The target was citrate lyase acyl carrier protein, from bacteria.

Target sequence: MEIVKDAVAGTLESSDALVRIGPSPEPGLHLTLESVVQAQFGEAIEHLARVTLAQLGITQAQIAIDDKGALECVLRARVQAAALRAAGKEPSEWSLPG

Starting nanobody, numbered sequentially along the chain: EVQLVESGGGLVQPGGSLRLSCAASGFSIYFYWMSWVRQAPGKGLEWIGRIGAGGRLAYNPSLKSLVTISRDNSKNTLYLQMNSLRAEDTATYYCARSEKGGPGTEDIWGQGTTVTVSS

Structure prediction before any mutation:
């Protein structure tokens, strides 16, 4: 699945994450993370985001995540929504992995 | 063709102010940690600070009172405002991109702009 435009999902509210995704001119997933729990959970959060993108078949994108302590299920949902929007998918076309 | 180009350097008197610009092309600064680093003549690199994708700032504590980092995402440009300049602030100033955000993690560098603080 190809990222073709910039898109966002989520908010900067407590227990949420703001996920921004856009096309990358360079190969690979270029991900930056800023989290209120960075020192303790930053690696796990980044891993979850990368796995989520890989499961959607996304191999080239720029991603920025600003996490305010989102639960894993919330973070996964925000990454999925941002990615599908950035791929030009309508909500009715979304087929999310399990 | 990822590129960073600094500008705004020059000669300034002690106590003066200067704003440096860093124009990015080939990528959007909004997705990355962006940093300023300087090198005084004959010295090593000194990290000044960074701005994160979410706009969060961190500064070298010894420089925090002299500098302000900002960005304009619509112009894809990073800025360094410097105030109350001293002769020891004479250096080449570089902007840099990083995915990790810490000092020494930069993967793309500009060519630098030279600031000279002298009477």
């Amino acid at each position: 699945m190809e990222i073709v435009k910039d898109a966002v999902a989520g908010t900067l509210e407590s227990s949420d994450a703001l996920v921004r995704i856009g096309p990358s001119p360079e190969p690979g997933l270029h991900l930056t993370l800023e989290s209120v729990v960075q020192a303790q959970f930053g690696e796990a959060i980044e891993h979850l985001a990368r796995v989520t993108l890989a499961q959607l078949g996304i191999t080239q994108a720029q991603i920025a995540i600003d996490d305010k302590g989102a639960l894993e299920c919330v973070l996964r949902a925000r990454v999925q929504a941002a990615a599908l929007r950035a791929a030009g998918k309508e909500p009715s076309e979304w087929s999310l992995p399990g | 063709e990822v590129q960073l180009v600094e500008s705004g350097g020059g000669l300034v008197q002690p106590g003066g102010s200067l704003r440096l610009s860093c124009a990015a092309s080939g990528f959007s600064i909004y997705f990355y940690w962006m940093s300023w680093v300087r090198q005084a003549p004959g010295k090593g690199l000194e990290w000044i600070g960074r701005i994160g994708a979410g706009g969060r700032l961190a500064y070298n504590p010894s420089l925090k009172s002299l500098v302000t980092i900002s960005r304009d995402n619509s112009k894809n440009t990073l800025y360094l405002q410097m105030n109350s300049l001293r002769a020891e602030d004479t250096a080449t100033y570089y902007c840099a991109r990083s995915e990790k955000g810490g000092p020494g993690t930069e993967d793309i560098w500009g060519q630098g702009t030279t600031v000279t603080v002298s009477s």

All structures, and all judgments of whether a substitution strengthened, weakened or preserved binding, were computed rather than measured.

## Candidate 1: G54S

G54S, in the binder's CDR2, made predicted binding stronger. Glycine had only grazed target E34 and D66, whereas serine packed against D66 and hydrogen-bonded to E34 through both backbone and side chain. A small hydroxyl donor probably suited this acidic stretch of strand. Binder Y30 and A53 also gained backbone hydrogen bonds to target R20, while binder R56 stopped packing against target E34. The substitution was carried forward.

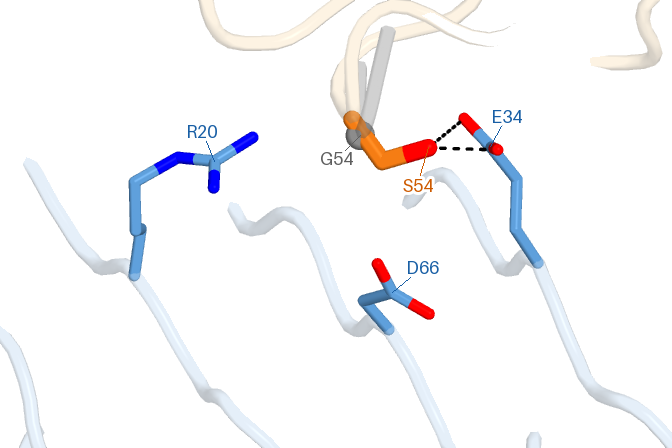
G54S beside target R20, E34 and D66, with the old side chain gray, the new one orange and target residues blue. In every panel, a dashed line is a polar contact in that particular model; the description keeps to bonds found in a majority of the models.

## Candidate 2: S54K

S54K brought a large predicted loss against the best design so far. The complex could not be modelled confidently. Lysine might seem a natural partner for target E34 and D66, but its long side chain probably could not reproduce serine's close hydrogen bonding. Serine stayed.

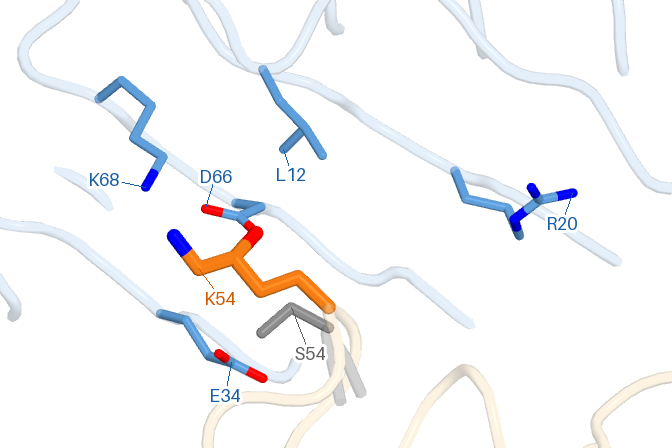
S54K near target E34, D66 and K68.

## Candidate 3: F31Q and R97N

Together, F31Q in CDR1 and R97N in CDR3 were predicted to be very damaging. Binder F31 had lain against target R20, I21, G22, Q62 and I63, and binder R97 had formed a salt bridge with target E26. No reliable pose emerged, and losing the ring, the charge or both could have been responsible. Neither substitution was kept.

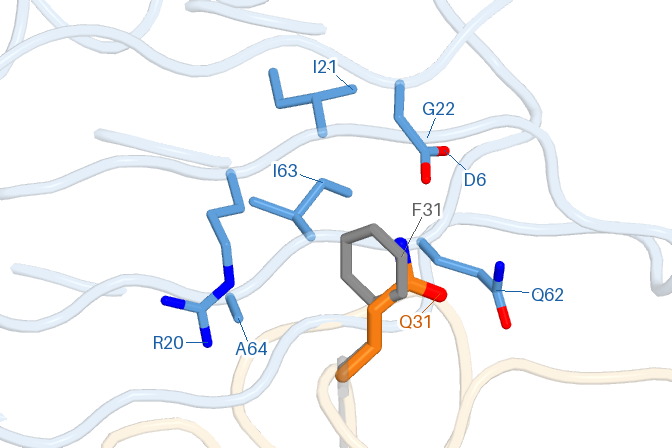
F31Q laid onto the earlier design's pose, near target R20, I21, Q62 and I63.

## Candidate 4: G26S and Y32A

Predicted binding was much weaker with G26S and Y32A in CDR1, and both were dropped. Binder G26 had only brushed target P25, while binder Y32 had packed against target H30 and Q62 and hydrogen-bonded to the latter. That made the tyrosine the likelier cause, although a double substitution with an uncertain pose could not settle the matter.

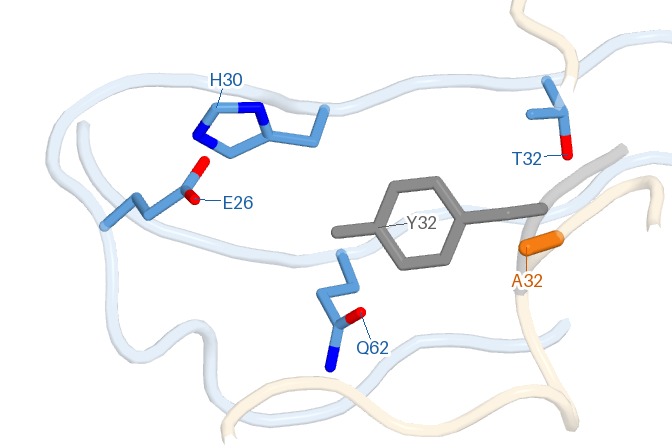
Y32A beside target H30, T32 and Q62.

## Candidate 5: E99R

E99R in CDR3 produced a large predicted loss and was rejected. The binder's glutamate had both packed against target H30 and hydrogen-bonded to it. Arginine's contacts could not be established, but a longer side chain of opposite charge plausibly disrupted that pairing.

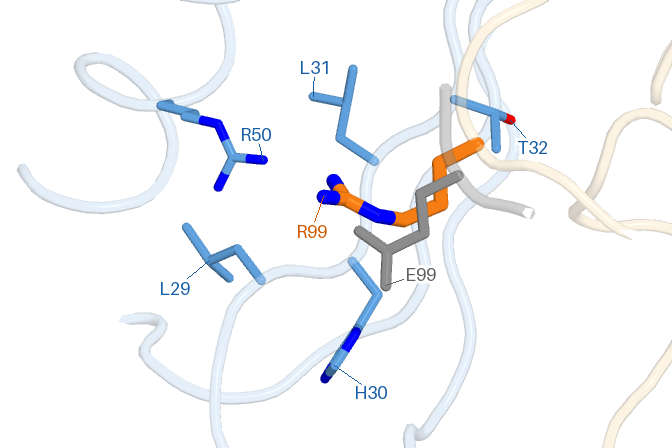
E99R near target H30, T32 and R50.

## Candidate 6: Y32S

With Y32S alone, predicted binding was far weaker, so tyrosine remained. Serine offered a hydroxyl but no ring to span target H30 and Q62. No dependable pose was found, leaving lost reach and packing as an inferred explanation.

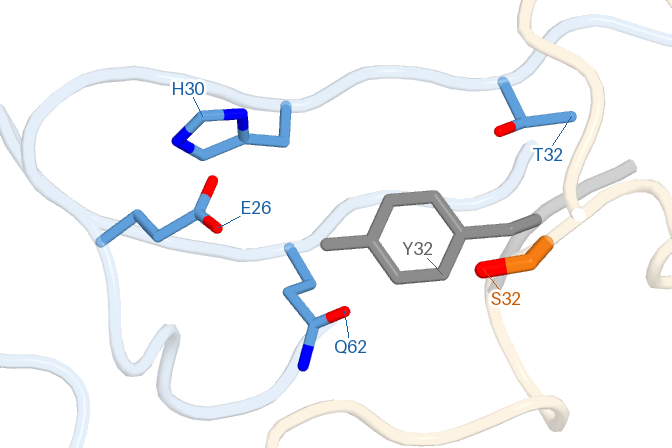
Y32S with target E26, H30 and Q62.

## Candidate 7: R97K

R97K was predicted to be damaging and was not retained. Lysine preserved the charge that had paired with target E26, yet the binder could not be placed with confidence. Arginine's broad guanidinium group, which can donate paired hydrogen bonds to a carboxylate, may have mattered beyond its charge.

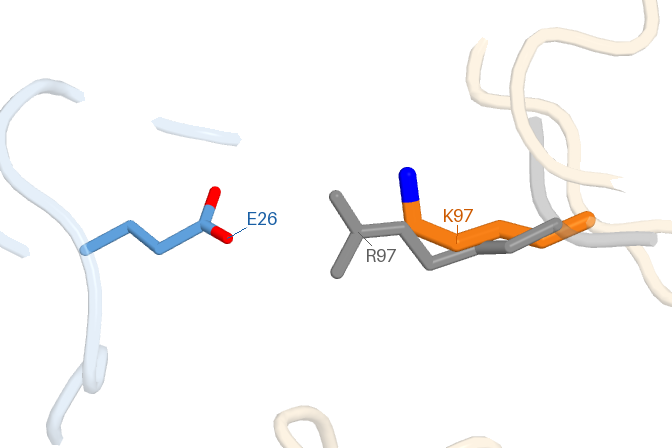
R97K next to target E26.

## Candidate 8: Y32H

A large predicted loss followed Y32H. Histidine was still aromatic, but smaller and more polar, and perhaps could not cover target H30 and Q62 as tyrosine had. Its own placement was unresolved, and the best design so far kept Y32.

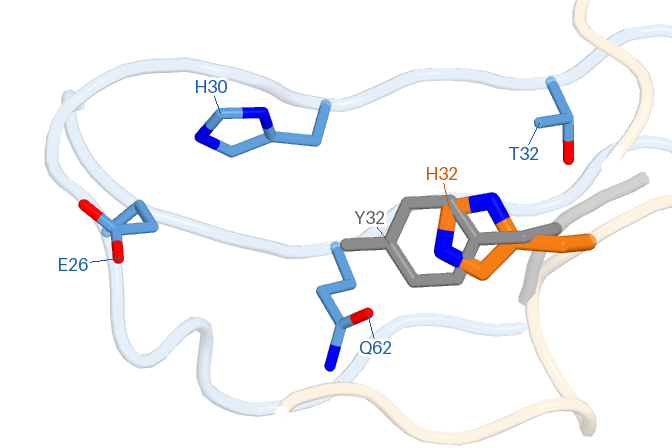
Y32H beside target H30 and Q62.

## Candidate 9: W33R

W33R in CDR1 left predicted binding much weaker and was discarded. Tryptophan had rested on target T32 and E34. Arginine could in principle have paired with that glutamate, but no convincing pose appeared, suggesting that a broad ring suited this strand better than a flexible charged chain.

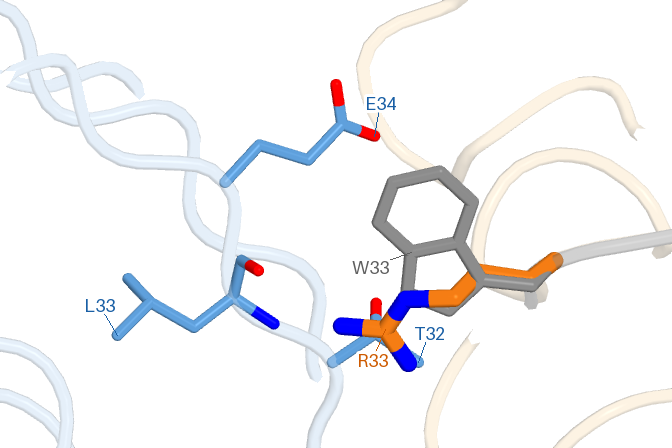
W33R laid onto the earlier design's pose, beside target T32, L33 and E34.

## Candidate 10: A53E

A53E in CDR2 was predicted to be severely damaging, so alanine stayed. It had made backbone hydrogen bonds with target R20 and E34. The new pose was uncertain, but glutamate probably added unwelcome bulk and negative charge near target E34 and D66.

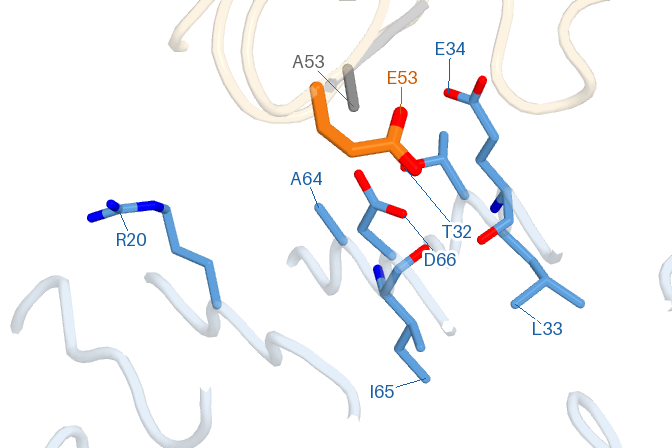
A53E among target R20, E34, A64 and D66.

## Candidate 11: G52S and R56G

Combining G52S and R56G in CDR2 gave a predicted gain. Binder S52 packed against and hydrogen-bonded to target E34, which glycine had scarcely reached. Removing binder R56 sacrificed a salt bridge to the same glutamate, but also took a positive charge away from target K68. Either substitution could have helped, and both were carried forward.

Elsewhere, binder Y30 gained a hydrogen bond to target D6 and stopped packing against target R20, while binder S54 lost its packing against target D66.

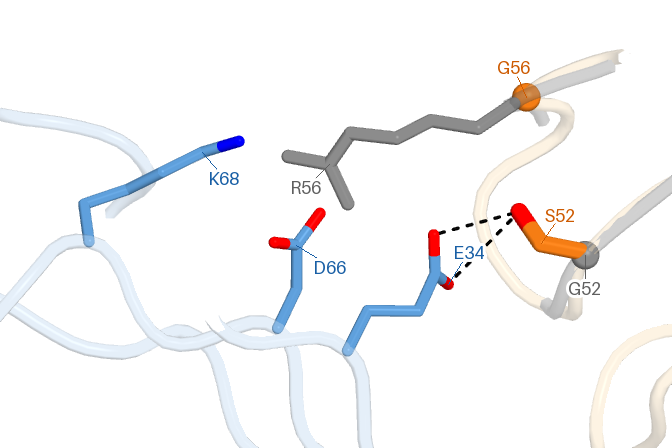
G52S and R56G near target E34, D66 and K68.

## Candidate 12: F31V

F31V made predicted binding far weaker than that of the best design so far. Phenylalanine had spread across target R20, I21, Q62 and I63. Valine yielded no trustworthy pose and, although also hydrophobic, was probably too short to cover that strand surface. The binder kept F31.

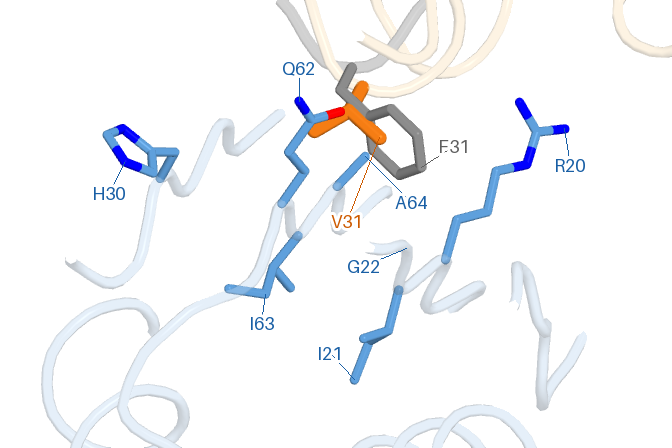
F31V beside target R20, I21, Q62 and I63.

## Candidate 13: W33H and A53H

The pair W33H and A53H caused a large predicted loss and was set aside. One substitution shrank the ring lying on target T32 and E34, while the other enlarged a residue whose backbone bonded to target R20. Lost packing and crowding were both plausible, but the modelled complex was too uncertain to distinguish them.

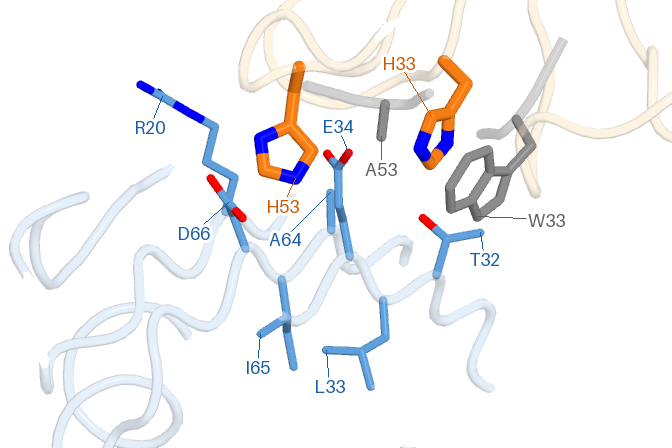
W33H and A53H near target R20, T32 and E34.

## Candidate 14: W33Y and S54G

W33Y with S54G was predicted to be tolerated, leaving binding about the same. Binder Y33 still packed against target T32, though no longer E34, and added a hydrogen bond to the backbone of target L33. Binder G54 lost serine's hydrogen bonds to target E34. These effects may have offset each other, and the best design so far was unchanged.

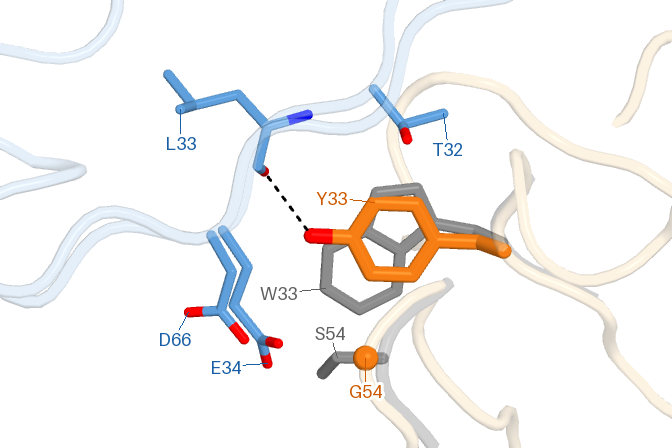
W33Y and S54G with target T32, L33, E34 and D66.

## Candidate 15: Y30T

Y30T in CDR1 was predicted to be advantageous and was adopted. Threonine kept the backbone hydrogen bond to target R20 but lost tyrosine's bond to target D6. Binder F31 gained packing against target A64, while binder Y32 lost its contacts with target Q62 and binder A53 its backbone bond to target R20. The smaller residue may have let the loop settle differently, but these contacts did not clearly explain the gain.

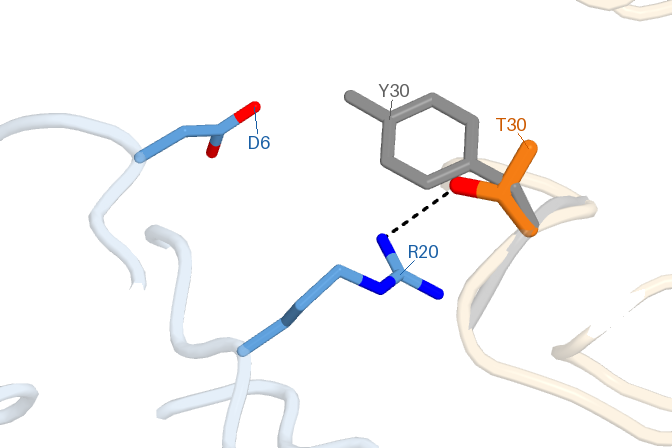
Y30T near target D6 and R20.

## Candidate 16: E99I

Predicted binding weakened with E99I. Isoleucine only skimmed target H30, L31 and T32, giving up glutamate's hydrogen bond and packing with the histidine. Binder Y32 gained a hydrogen bond to target H30 and recovered its contacts with target Q62, apparently without making up the difference. Glutamate was retained.

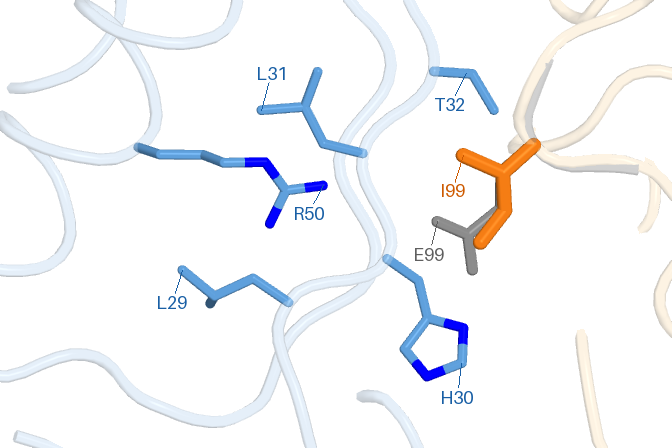
E99I beside target H30, L31 and T32.

## Candidate 17: A53Y

A53Y led to a large predicted loss and was rejected. Where alanine had made only light contact, tyrosine packed against target T32, L33, E34, A64 and I65 and hydrogen-bonded to the backbones of E34 and I65. However, binder S52 lost its packing against target E34, and binder S54 its backbone bond to that residue. Despite its new contacts, the large ring probably disturbed the fit of CDR2.

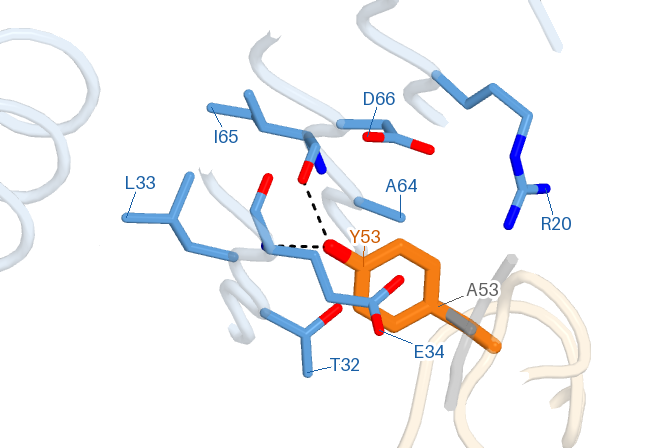
A53Y among target T32, L33, E34, A64 and I65.

## Candidate 18: F27Y and S54G

F27Y in CDR1 together with S54G was predicted to be damaging, and neither was kept. Both rings at binder position 27 made only glancing contact, while glycine gave up the hydrogen bonds to target E34, and binder S52 stopped packing there. A looser hold on that glutamate was the likelier cause, though the substitutions were not separated here.

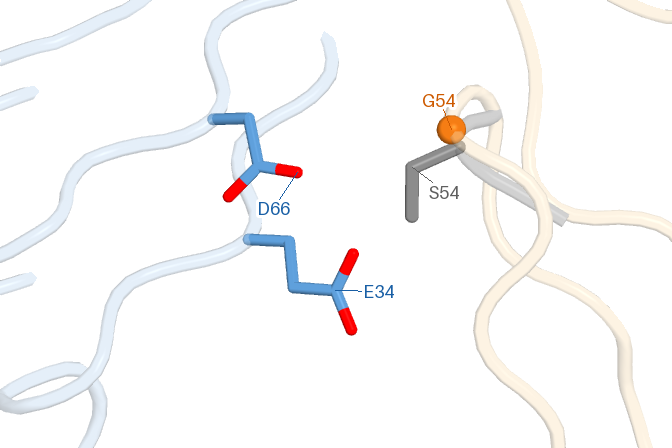
S54G near target E34 and D66.

## Candidate 19: E99S

E99S resulted in weaker predicted binding and was not carried forward. Serine made only faint contact with target L31 and T32. Although polar, it seemed too short to replace glutamate's hydrogen bond and packing with target H30.

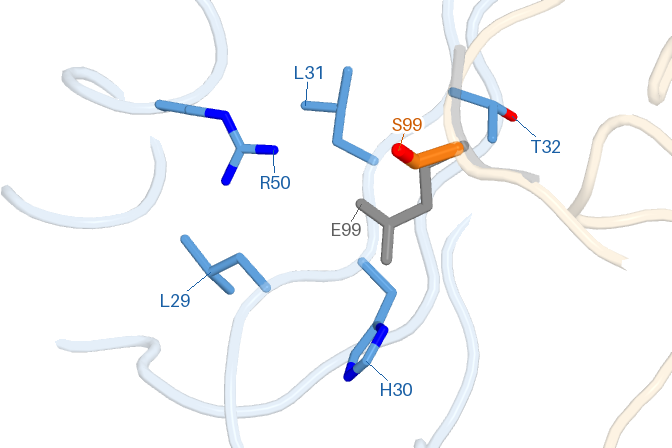
E99S with target H30, L31 and T32.

## The best design overall

Candidate 15 was the overall best, carrying Y30T, G52S, G54S and R56G. Its predicted binding was much stronger than that of the starting nanobody, and its interface was modelled with moderate confidence.

Final sequence: EVQLVESGGGLVQPGGSLRLSCAASGFSITFYWMSWVRQAPGKGLEWIGRISASGGLAYNPSLKSLVTISRDNSKNTLYLQMNSLRAEDTATYYCARSEKGGPGTEDIWGQGTTVTVSS

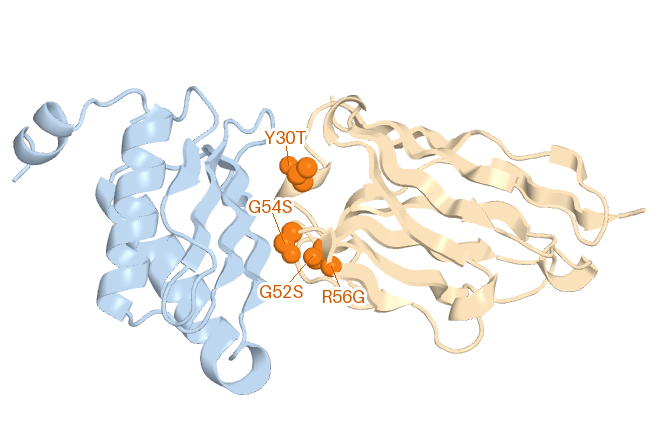
The whole final complex, with the target pale blue, the binder pale orange and side chains that differ from the start as orange spheres.

## What the predictions favored

In CDR1, the predictions favored aromatic side chains against the target's strands: binder F31 across target R20, I21 and Q62 to A64, binder Y32 on target H30, and binder W33 on target T32 and E34. Tyrosine at binder position 33 was tolerated, though tried only alongside S54G. At binder position 30, threonine was preferred to tyrosine.

In CDR2, they favored small residues around target E34, with hydrogen-bonding serines at binder positions 52 and 54 and alanine between them. Glycine at binder position 56 was favored only as part of a pair with S52.

In CDR3, they favored binder R97 opposite target E26 and binder E99 against target H30. Binder K100 formed a salt bridge with target E46, and framework V2 packed against target E26, but neither binder residue was varied.

The predictions argued against shrinking or removing the rings at binder positions 31 to 33, adding bulk at 53 or 54, and replacing the charged residues at 97 or 99, even with a substitution as conservative as arginine to lysine.